# Nanobody mutants against a dienelactone hydrolase domain-containing protein

The target is a dienelactone hydrolase domain-containing protein from the Terrabacteria group.

Target sequence: MQHTAKVAVMGYCMGGALTVLAAVHVSELDAAVCWYGVPPEAAGDTSTIAIPFQGHFALNDAFFPIDQADALEAKLEAGNVTYECYRYEAQHAFGNENNDIYDPVATQQAWERSLAFLSTHLLANPTANP

Starting nanobody, numbered sequentially along the chain: QVQLQESGGGLVQPGGSLRLSCAASGRISSSDWMSWFRQAPGKEREFVAVANWARGIKFYADSVQGRFTVSRDDAKNTVYLQMNSLKPEDTAVYYCAILEQLGEFILGVYWGQGTQVTVSA

This is the structural model for those sequences.
């Protein structure tokens, strides 16, 4: 199966926050996956996101407190965005294996969900010809 | 730009083994994520395995844990899926994928064409 012309962005921490902003501002993206990052509300109106969005957030995140993810999800809902948001009993950067707070169980779950999501939205049944 | 080609599928009896190969046309970094998926007729795609060798991470779906193993050969730019103790439930088209890591982002996902594995008496 040949790679389609569809493009996604996935990012972690600050890269996660930047991924949310890319979903708001970059019309060429086809899907976005964010791990434990939330941008400032002033940087973009996430209710305007027009692509499938998936978020993975840590309940005990001291850098991006969970109420920021709650506010983000409320905006996605208000915008009727196609989205999935998952919360893990974990701390910020739970997916970084070089950190004392690394959580391999949460990381595996988030990877399984990320890959399933990307497969659904990037590897769709027959792509229109060029 | 990376093109992937799976091979090594075929018909095998229950309890048998197969080794799938995923050969890449472009350079594969140990920092990239390599994944295997499968799709049985009429079902959704199912995660099988994912690995990142630079980070020392390998995850397997519960349904294949202990039976399937991922490995790679850097010289051949190839990733393998060793499948042991095969069951009829493992019948599917198997796909490999590369998720290209760039800094803190994954910016590209490349999928192979798939190889059929059939486990039947």
């Amino acid at each position: 199966m040949q790679h389609t012309a569809k493009v996604a962005v996935m990012g972690y921490c600050m890269g996660g926050a930047l991924t949310v902003l890319a979903a708001v501002h970059v019309s060429e993206l086809d899907a976005a996956v964010c791990w434990y990052g939330v941008p400032p509300e002033a940087a973009g109106d996430t209710s305007t996101i027009a692509i499938p969005f998936q978020g993975h957030f840590a309940l005990n995140d001291a850098f991006f407190p969970i109420d920021q993810a709650d506010a983000l999800e409320a905006k996605l809902e208000a915008g009727n965005v196609t989205y999935e948001c998952y919360r893990y009993e974990a701390q910020h950067a739970f997916g970084n294996e070089n950190n004392d707070i690394y959580d391999p169980v949460a990381t595996q779950q988030a990877w399984e969900r990320s890959l399933a999501f990307l497969s659904t939205h990037l590897l769709a049944n027959p792509t229109a010809n060029p | 730009q990376v093109q992937l080609q799976e091979s090594g599928g075929g018909l095998v009896q229950p309890g048998g083994s197969l080794r799938l190969s995923c050969a890449a046309s472009g350079r594969i970094s140990s920092s990239d994520w390599m994944s295997w998926f499968r799709q049985a007729p009429g079902k959704e795609r199912e995660f099988v395995a994912v690995a990142n060798w630079a980070r020392g991470i390998k995850f397997y779906a519960d349904s294949v844990q202990g039976r399937f193993t991922v490995s790679r050969d850097d010289a051949k730019n190839t990733v393998y899926l060793q499948m042991n103790s095969l069951k009829p439930e493992d019948t599917a088209v198997y796909y490999c994928a590369i998720l290209e890591q760039l800094g803190e982002f994954i910016l590209g996902v490349y999928w192979g064409q798939g190889t059929q594995v059939t486990v039947s008496a």

All structures and effects described here come from computation, and none has been measured in an experiment.

## CDR3 and the target's Val9–Leu18 segment

The first mutant, W33V+Q101L+F105Q, is predicted to bind much more weakly than the template (the best design so far, here the starting nanobody). In the template, CDR1 residue Trp33 lies against target Trp111. In CDR3, Gln101 grazes target Tyr12, and Phe105 covers target Val9, Gly15 and Leu18. The mutant has no reliable binding mode. Shrinking one aromatic side chain and making another polar probably removes useful hydrophobic surface, but the three effects cannot be separated.

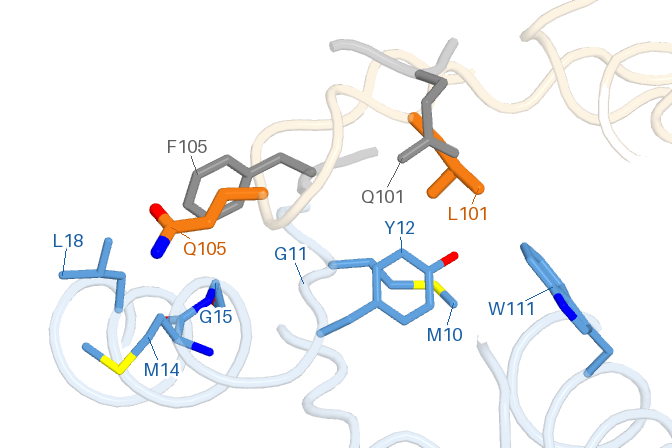
F105Q and Q101L overlaid on the template pose near target Tyr12, Gly15 and Leu18, with old side chains gray, new ones orange and target residues blue. Throughout, dashed lines are the polar contacts of just the one model drawn; the text goes by what most predictions agree on, which may be fewer bonds.

With E104R, predicted affinity is far lower. Binder Glu104 makes only light contact with target Met10, Gly11, Tyr12, Met14 and Gly15, yet the model cannot place the arginine mutant with confidence. A longer, positively charged side chain may be a poor match for this glycine-rich stretch, where much of the available surface is backbone.

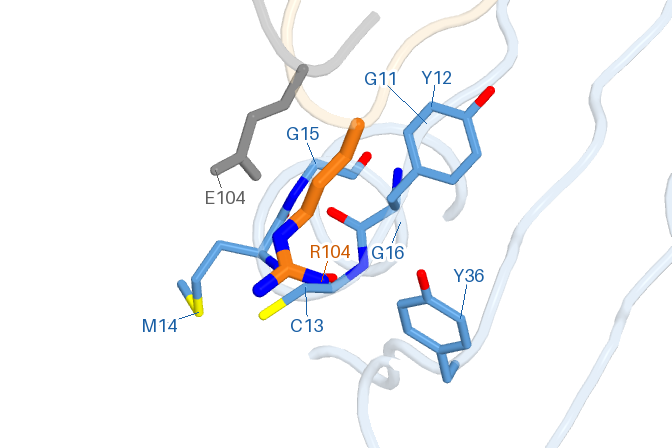
E104R overlaid on the template pose, beside target Gly11 to Gly16 and Tyr36.

W33L+E104V+I106D ranks far worse than the template. Along with Trp33 and Glu104, it replaces CDR3 residue Ile106, which forms a backbone-to-backbone hydrogen bond with target Met10 and touches both Met10 and target Trp111. No dependable pose emerges. Aspartate would bring a charge between two nonpolar side chains, a plausible cost, although either of the other edits could contribute.

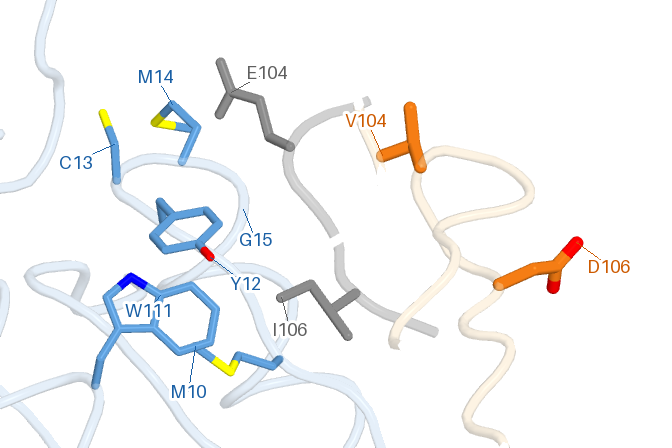
I106D and E104V overlaid on the template pose, near target Met10, Tyr12, Gly15 and Trp111.

By the model, E104S+F105P+V109W is much less likely to bind. The edits remove the acid at binder position 104, the ring that covers target Val9, Gly15 and Leu18, and the small CDR3 valine that meets target Leu122. The placement of the mutant is uncertain. Proline may distort the loop and tryptophan may crowd its site, but this combination isolates neither effect.

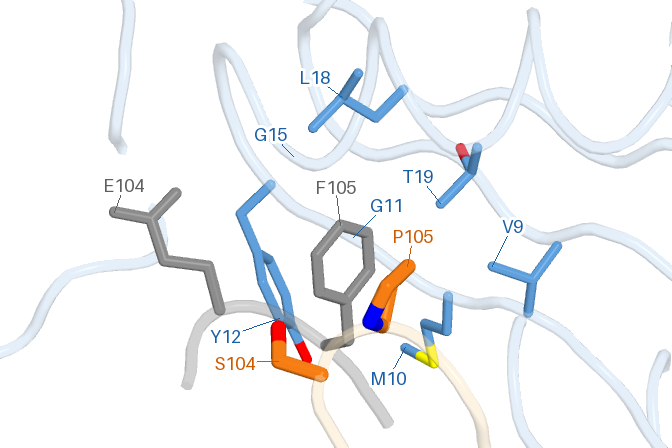
F105P and E104S, shown with target Val9 to Tyr12, Gly15, Leu18 and Thr19.

## The binder's phenylalanines at positions 59 and 105

F59I ranks worse than the template. Phe59, in CDR2, rests on Thr107, Gln108 and Trp111 of a target helix, whereas the isoleucine mutant lacks a well-defined pose. Both residues are hydrophobic, so the difference probably lies in shape, with a flat ring spanning these helix residues better than a short, branched chain.

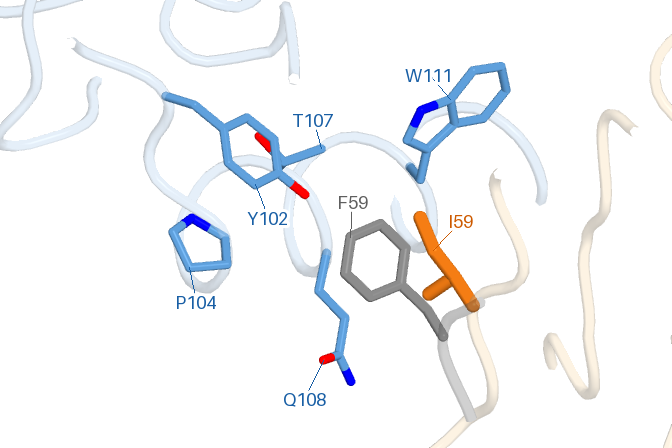
F59I, shown with target Tyr102, Pro104, Thr107, Gln108 and Trp111.

F105P on its own is predicted to bind much more weakly. The contacts of Phe105 with target Val9, Gly15 and Leu18 give way to an unresolved binding mode, so proline is damaging even without accompanying edits. It has little reach, and it constrains the backbone right beside the hydrogen bond between binder Ile106 and target Met10. Either property could account for the result.

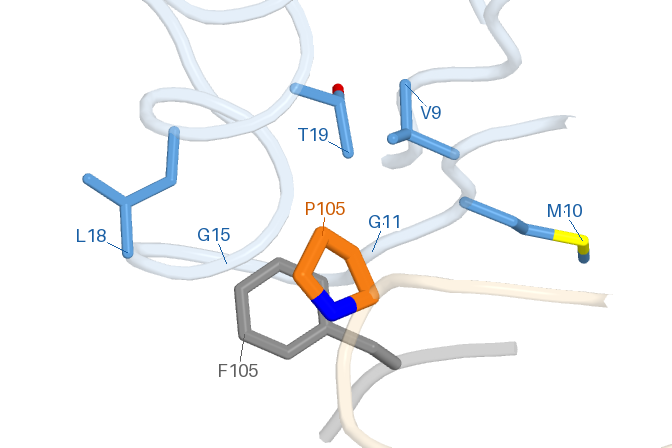
F105P, shown with target Val9, Met10, Gly11, Gly15, Leu18 and Thr19.

For F105M, predicted affinity is far higher, and this mutant becomes the template. Met105 keeps the contacts with target Gly15 and Leu18 and gives up the one with Val9. Elsewhere, binder Ser35 now meets target Leu115, and the binder's own Trp111, a framework residue, reaches target Leu118 and Leu122. Methionine is nonpolar and long enough to reach the target, but more flexible than phenylalanine or proline, which may let the rest of the nanobody settle closer to the helix.

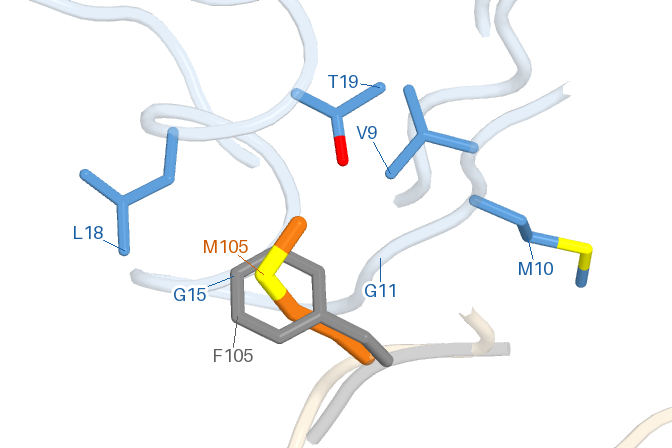
F105M, shown with target Val9, Met10, Gly11, Gly15, Leu18 and Thr19.

## Around target Trp111 and Leu115

S35N ranks far worse than the new template. Ser35, in CDR1, touches target Leu115. Asparagine keeps that contact and also touches and hydrogen-bonds to target Trp111, but the pose shifts. Binder Arg45 loses its hydrogen bond to the backbone of target Ser119 and its contact with Leu123, and the backbone of binder Tyr60 loses its hydrogen bond to target Gln108. The larger side chain appears to gain one local bond at the expense of the framework's fit along the helix.

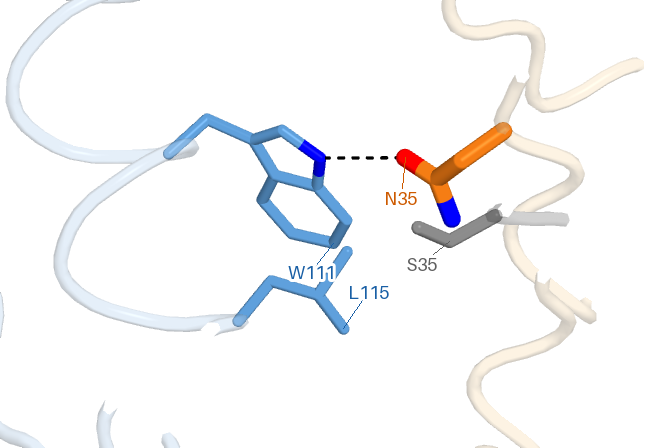
S35N, shown with target Trp111 and Leu115.

I106T makes binding much less likely, by the model. In the template, Ile106 lies against target Met10 and hydrogen-bonds to it through the backbone, while the threonine mutant cannot be docked with any certainty. Threonine has the same backbone and similar branching, which suggests that the lost nonpolar bulk or the added hydroxyl is what suits this site poorly.

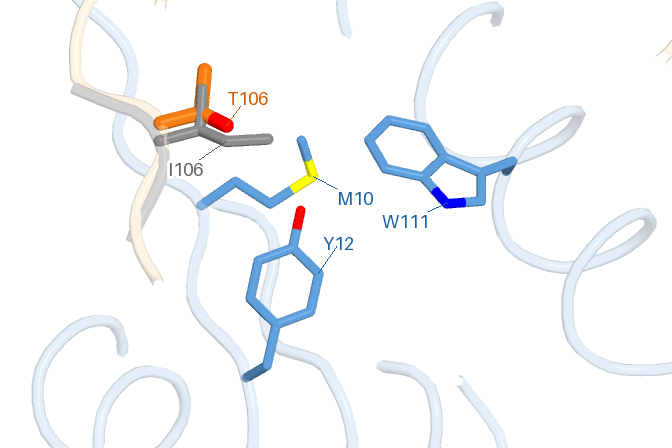
I106T, shown with target Met10, Tyr12 and Trp111.

Predicted affinity is also far lower for L99I. Leu99, at the start of CDR3, contacts target Trp111 and Leu115, and the model finds no convincing arrangement for its isomer. Size and hydrophobicity are essentially unchanged. The likely cause is that isoleucine branches closer to the backbone and so presents a different shape to the helix.

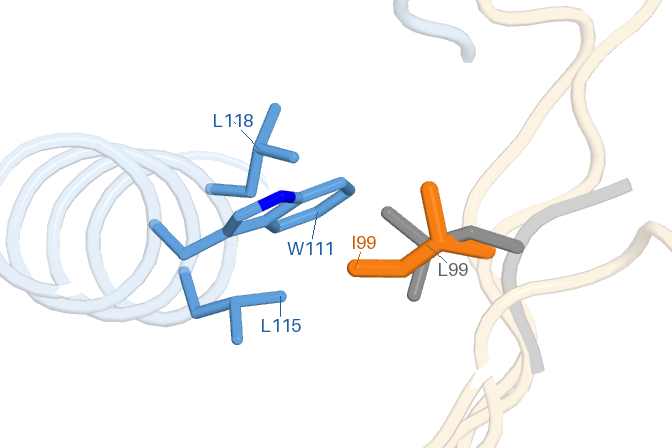
L99I overlaid on the template pose, near target Trp111, Leu115 and Leu118.

F59Y is predicted to bind much more weakly. Tyr59 retains the contacts of Phe59 with target Thr107, Gln108 and Trp111 and adds a hydrogen bond to target Tyr102. Binder Arg55 and Gln101 also gain hydrogen bonds to target Tyr12. These contacts do not explain the decline, and they show that extra hydrogen bonds need not improve a prediction.

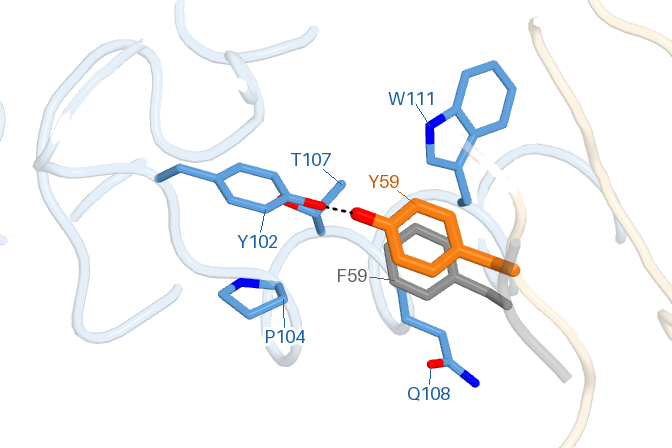
F59Y, shown with target Tyr102, Pro104, Thr107, Gln108 and Trp111.

The W33I mutant ranks far below the template. Binder Trp33 sits against target Trp111, and with isoleucine in its place the binding mode is undetermined. This single edit suggests that the broad indole ring supplies something a smaller aliphatic chain cannot, in keeping with the earlier combinations containing valine or leucine here.

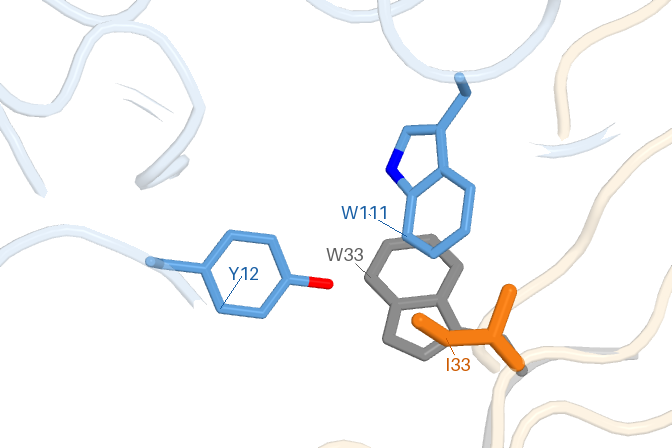
W33I overlaid on the template pose, near target Tyr12 and Trp111.

## CDR3 and CDR1 at the target's strand and helix

V109I is predicted to bind more tightly and is carried forward as the template. Binder Val109 reaches only target Leu122, while isoleucine also touches Ala8 on the target's strand and Leu118 on its helix. Binder Ile106 additionally gains a contact with target Tyr12. The extra carbon probably fills a nonpolar space between strand and helix that valine leaves open.

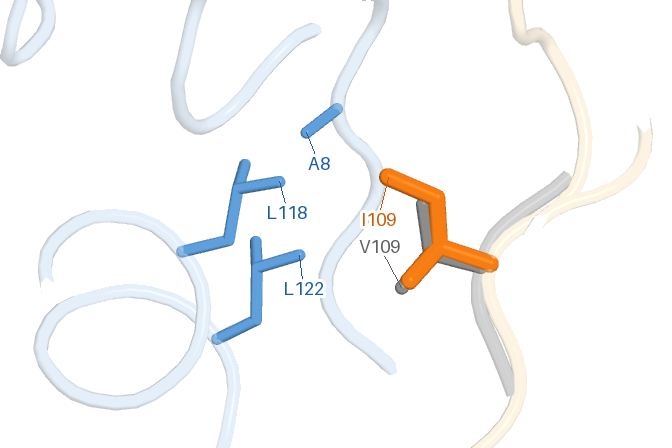
V109I, shown with target Ala8, Leu118 and Leu122.

W33N+S35T+I106Y is much less likely to bind, according to the model. Each new residue keeps its predecessor's partners on the target: Asn33 meets Trp111, Thr35 meets Leu115, and Tyr106 touches Met10 and Tyr12 while retaining the backbone bond to Met10. Binder Met105 gains a contact with target Val9, and binder Gly108 a backbone hydrogen bond with target Ala8.

However, binder Asp62 comes close to the like charge of target Glu112. The binder also loses the hydrogen bond from Arg45 to the backbone of target Ala124, and the contacts of Arg55 with target Glu97 and of Leu99 with target Trp111. These changes and the missing indole at position 33 may outweigh the gains, but no one edit can be held responsible.

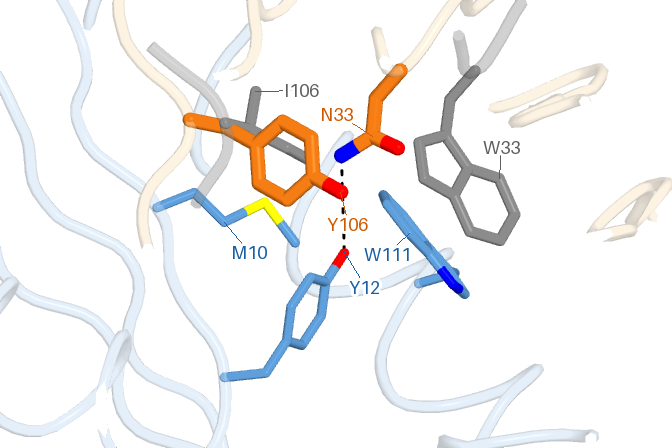
I106Y and W33N, shown with target Met10, Tyr12 and Trp111.

With Q101E+E104D+I109F, predicted affinity is higher, and all three edits are kept. Where binder Gln101 only brushes target Tyr12, glutamate rests against it and forms a hydrogen bond. Asp104 preserves two hydrogen bonds that Glu104 makes in the current template, one backbone-to-backbone with target Tyr12 and one to the backbone of target Gly15, and it adds close contact with both residues. Phe109 retains target Ala8, Leu118 and Leu122 and extends to Val9.

Binder Ile106 exchanges its contact with target Tyr12 for one with target Trp111, and Arg45 loses its bond to target Ala124. A shorter acid near the target's backbone and a fuller nonpolar site are plausible advantages, but the gain can be assigned only to the combination.

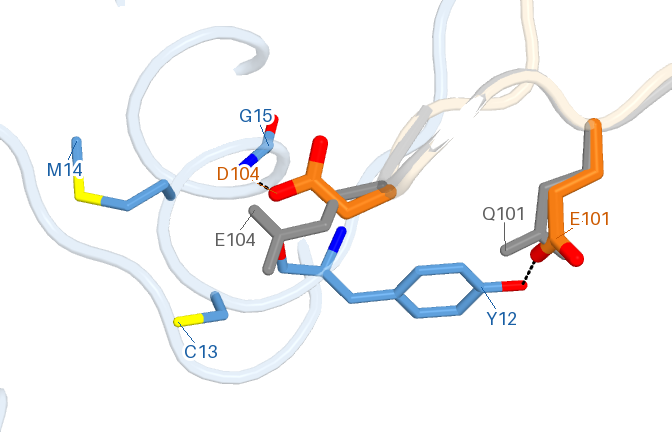
E104D and Q101E, shown with target Tyr12, Cys13, Met14 and Gly15.

## What the target wants from a binder

The best design overall carries Q101E+E104D+F105M+V109F relative to the starting nanobody. It ranks far better than the start, and its interface is modelled with confidence.

Final sequence: QVQLQESGGGLVQPGGSLRLSCAASGRISSSDWMSWFRQAPGKEREFVAVANWARGIKFYADSVQGRFTVSRDDAKNTVYLQMNSLKPEDTAVYYCAILEELGDMILGFYWGQGTQVTVSA

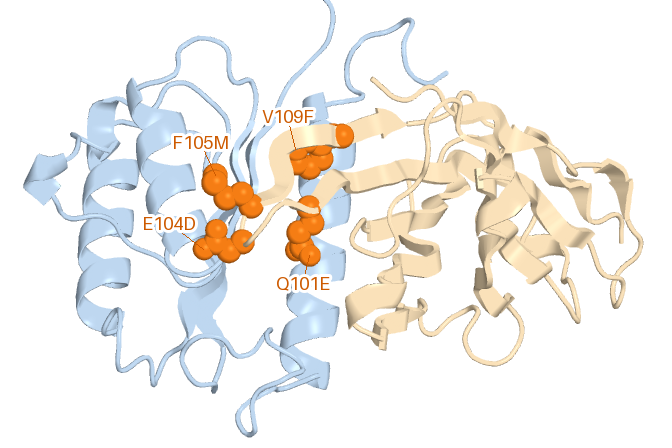
The whole final complex, with the target pale blue, the binder pale orange and the side chains that differ from the start as orange spheres.

The predictions favor a largely hydrophobic interface with closely matched shapes. Against the helix bearing target Trp111 and Leu115, they favor Trp33, a small Ser35, Phe59 and Leu99 on the binder. Binder Phe37, Arg45, Phe47, Val50, Tyr60 and Trp111 complete the contact along this helix and its end, and binder Arg55 forms a salt bridge with target Glu97, although none of these positions is varied here.

In CDR3, the predictions favor a flexible, nonpolar Met105 against target Gly15 and Leu18, and Ile106 with its backbone paired to target Met10. Position 109 suits a hydrophobic residue larger than valine near target Ala8, Leu118 and Leu122: isoleucine helps on its own, and phenylalanine is part of the best combination. That combination also places the acids Glu101 and Asp104 where they hydrogen-bond to target Tyr12 and the backbone of Gly15.

The edits to avoid, by these predictions, are arginine at binder position 104, proline at 105, polar replacements at 106, smaller residues at 33 and enlargement at 35. Even conservative edits such as L99I and F59Y are disfavored, and an added hydrogen bond is a poor reason to disturb a hydrophobic contact that already fits.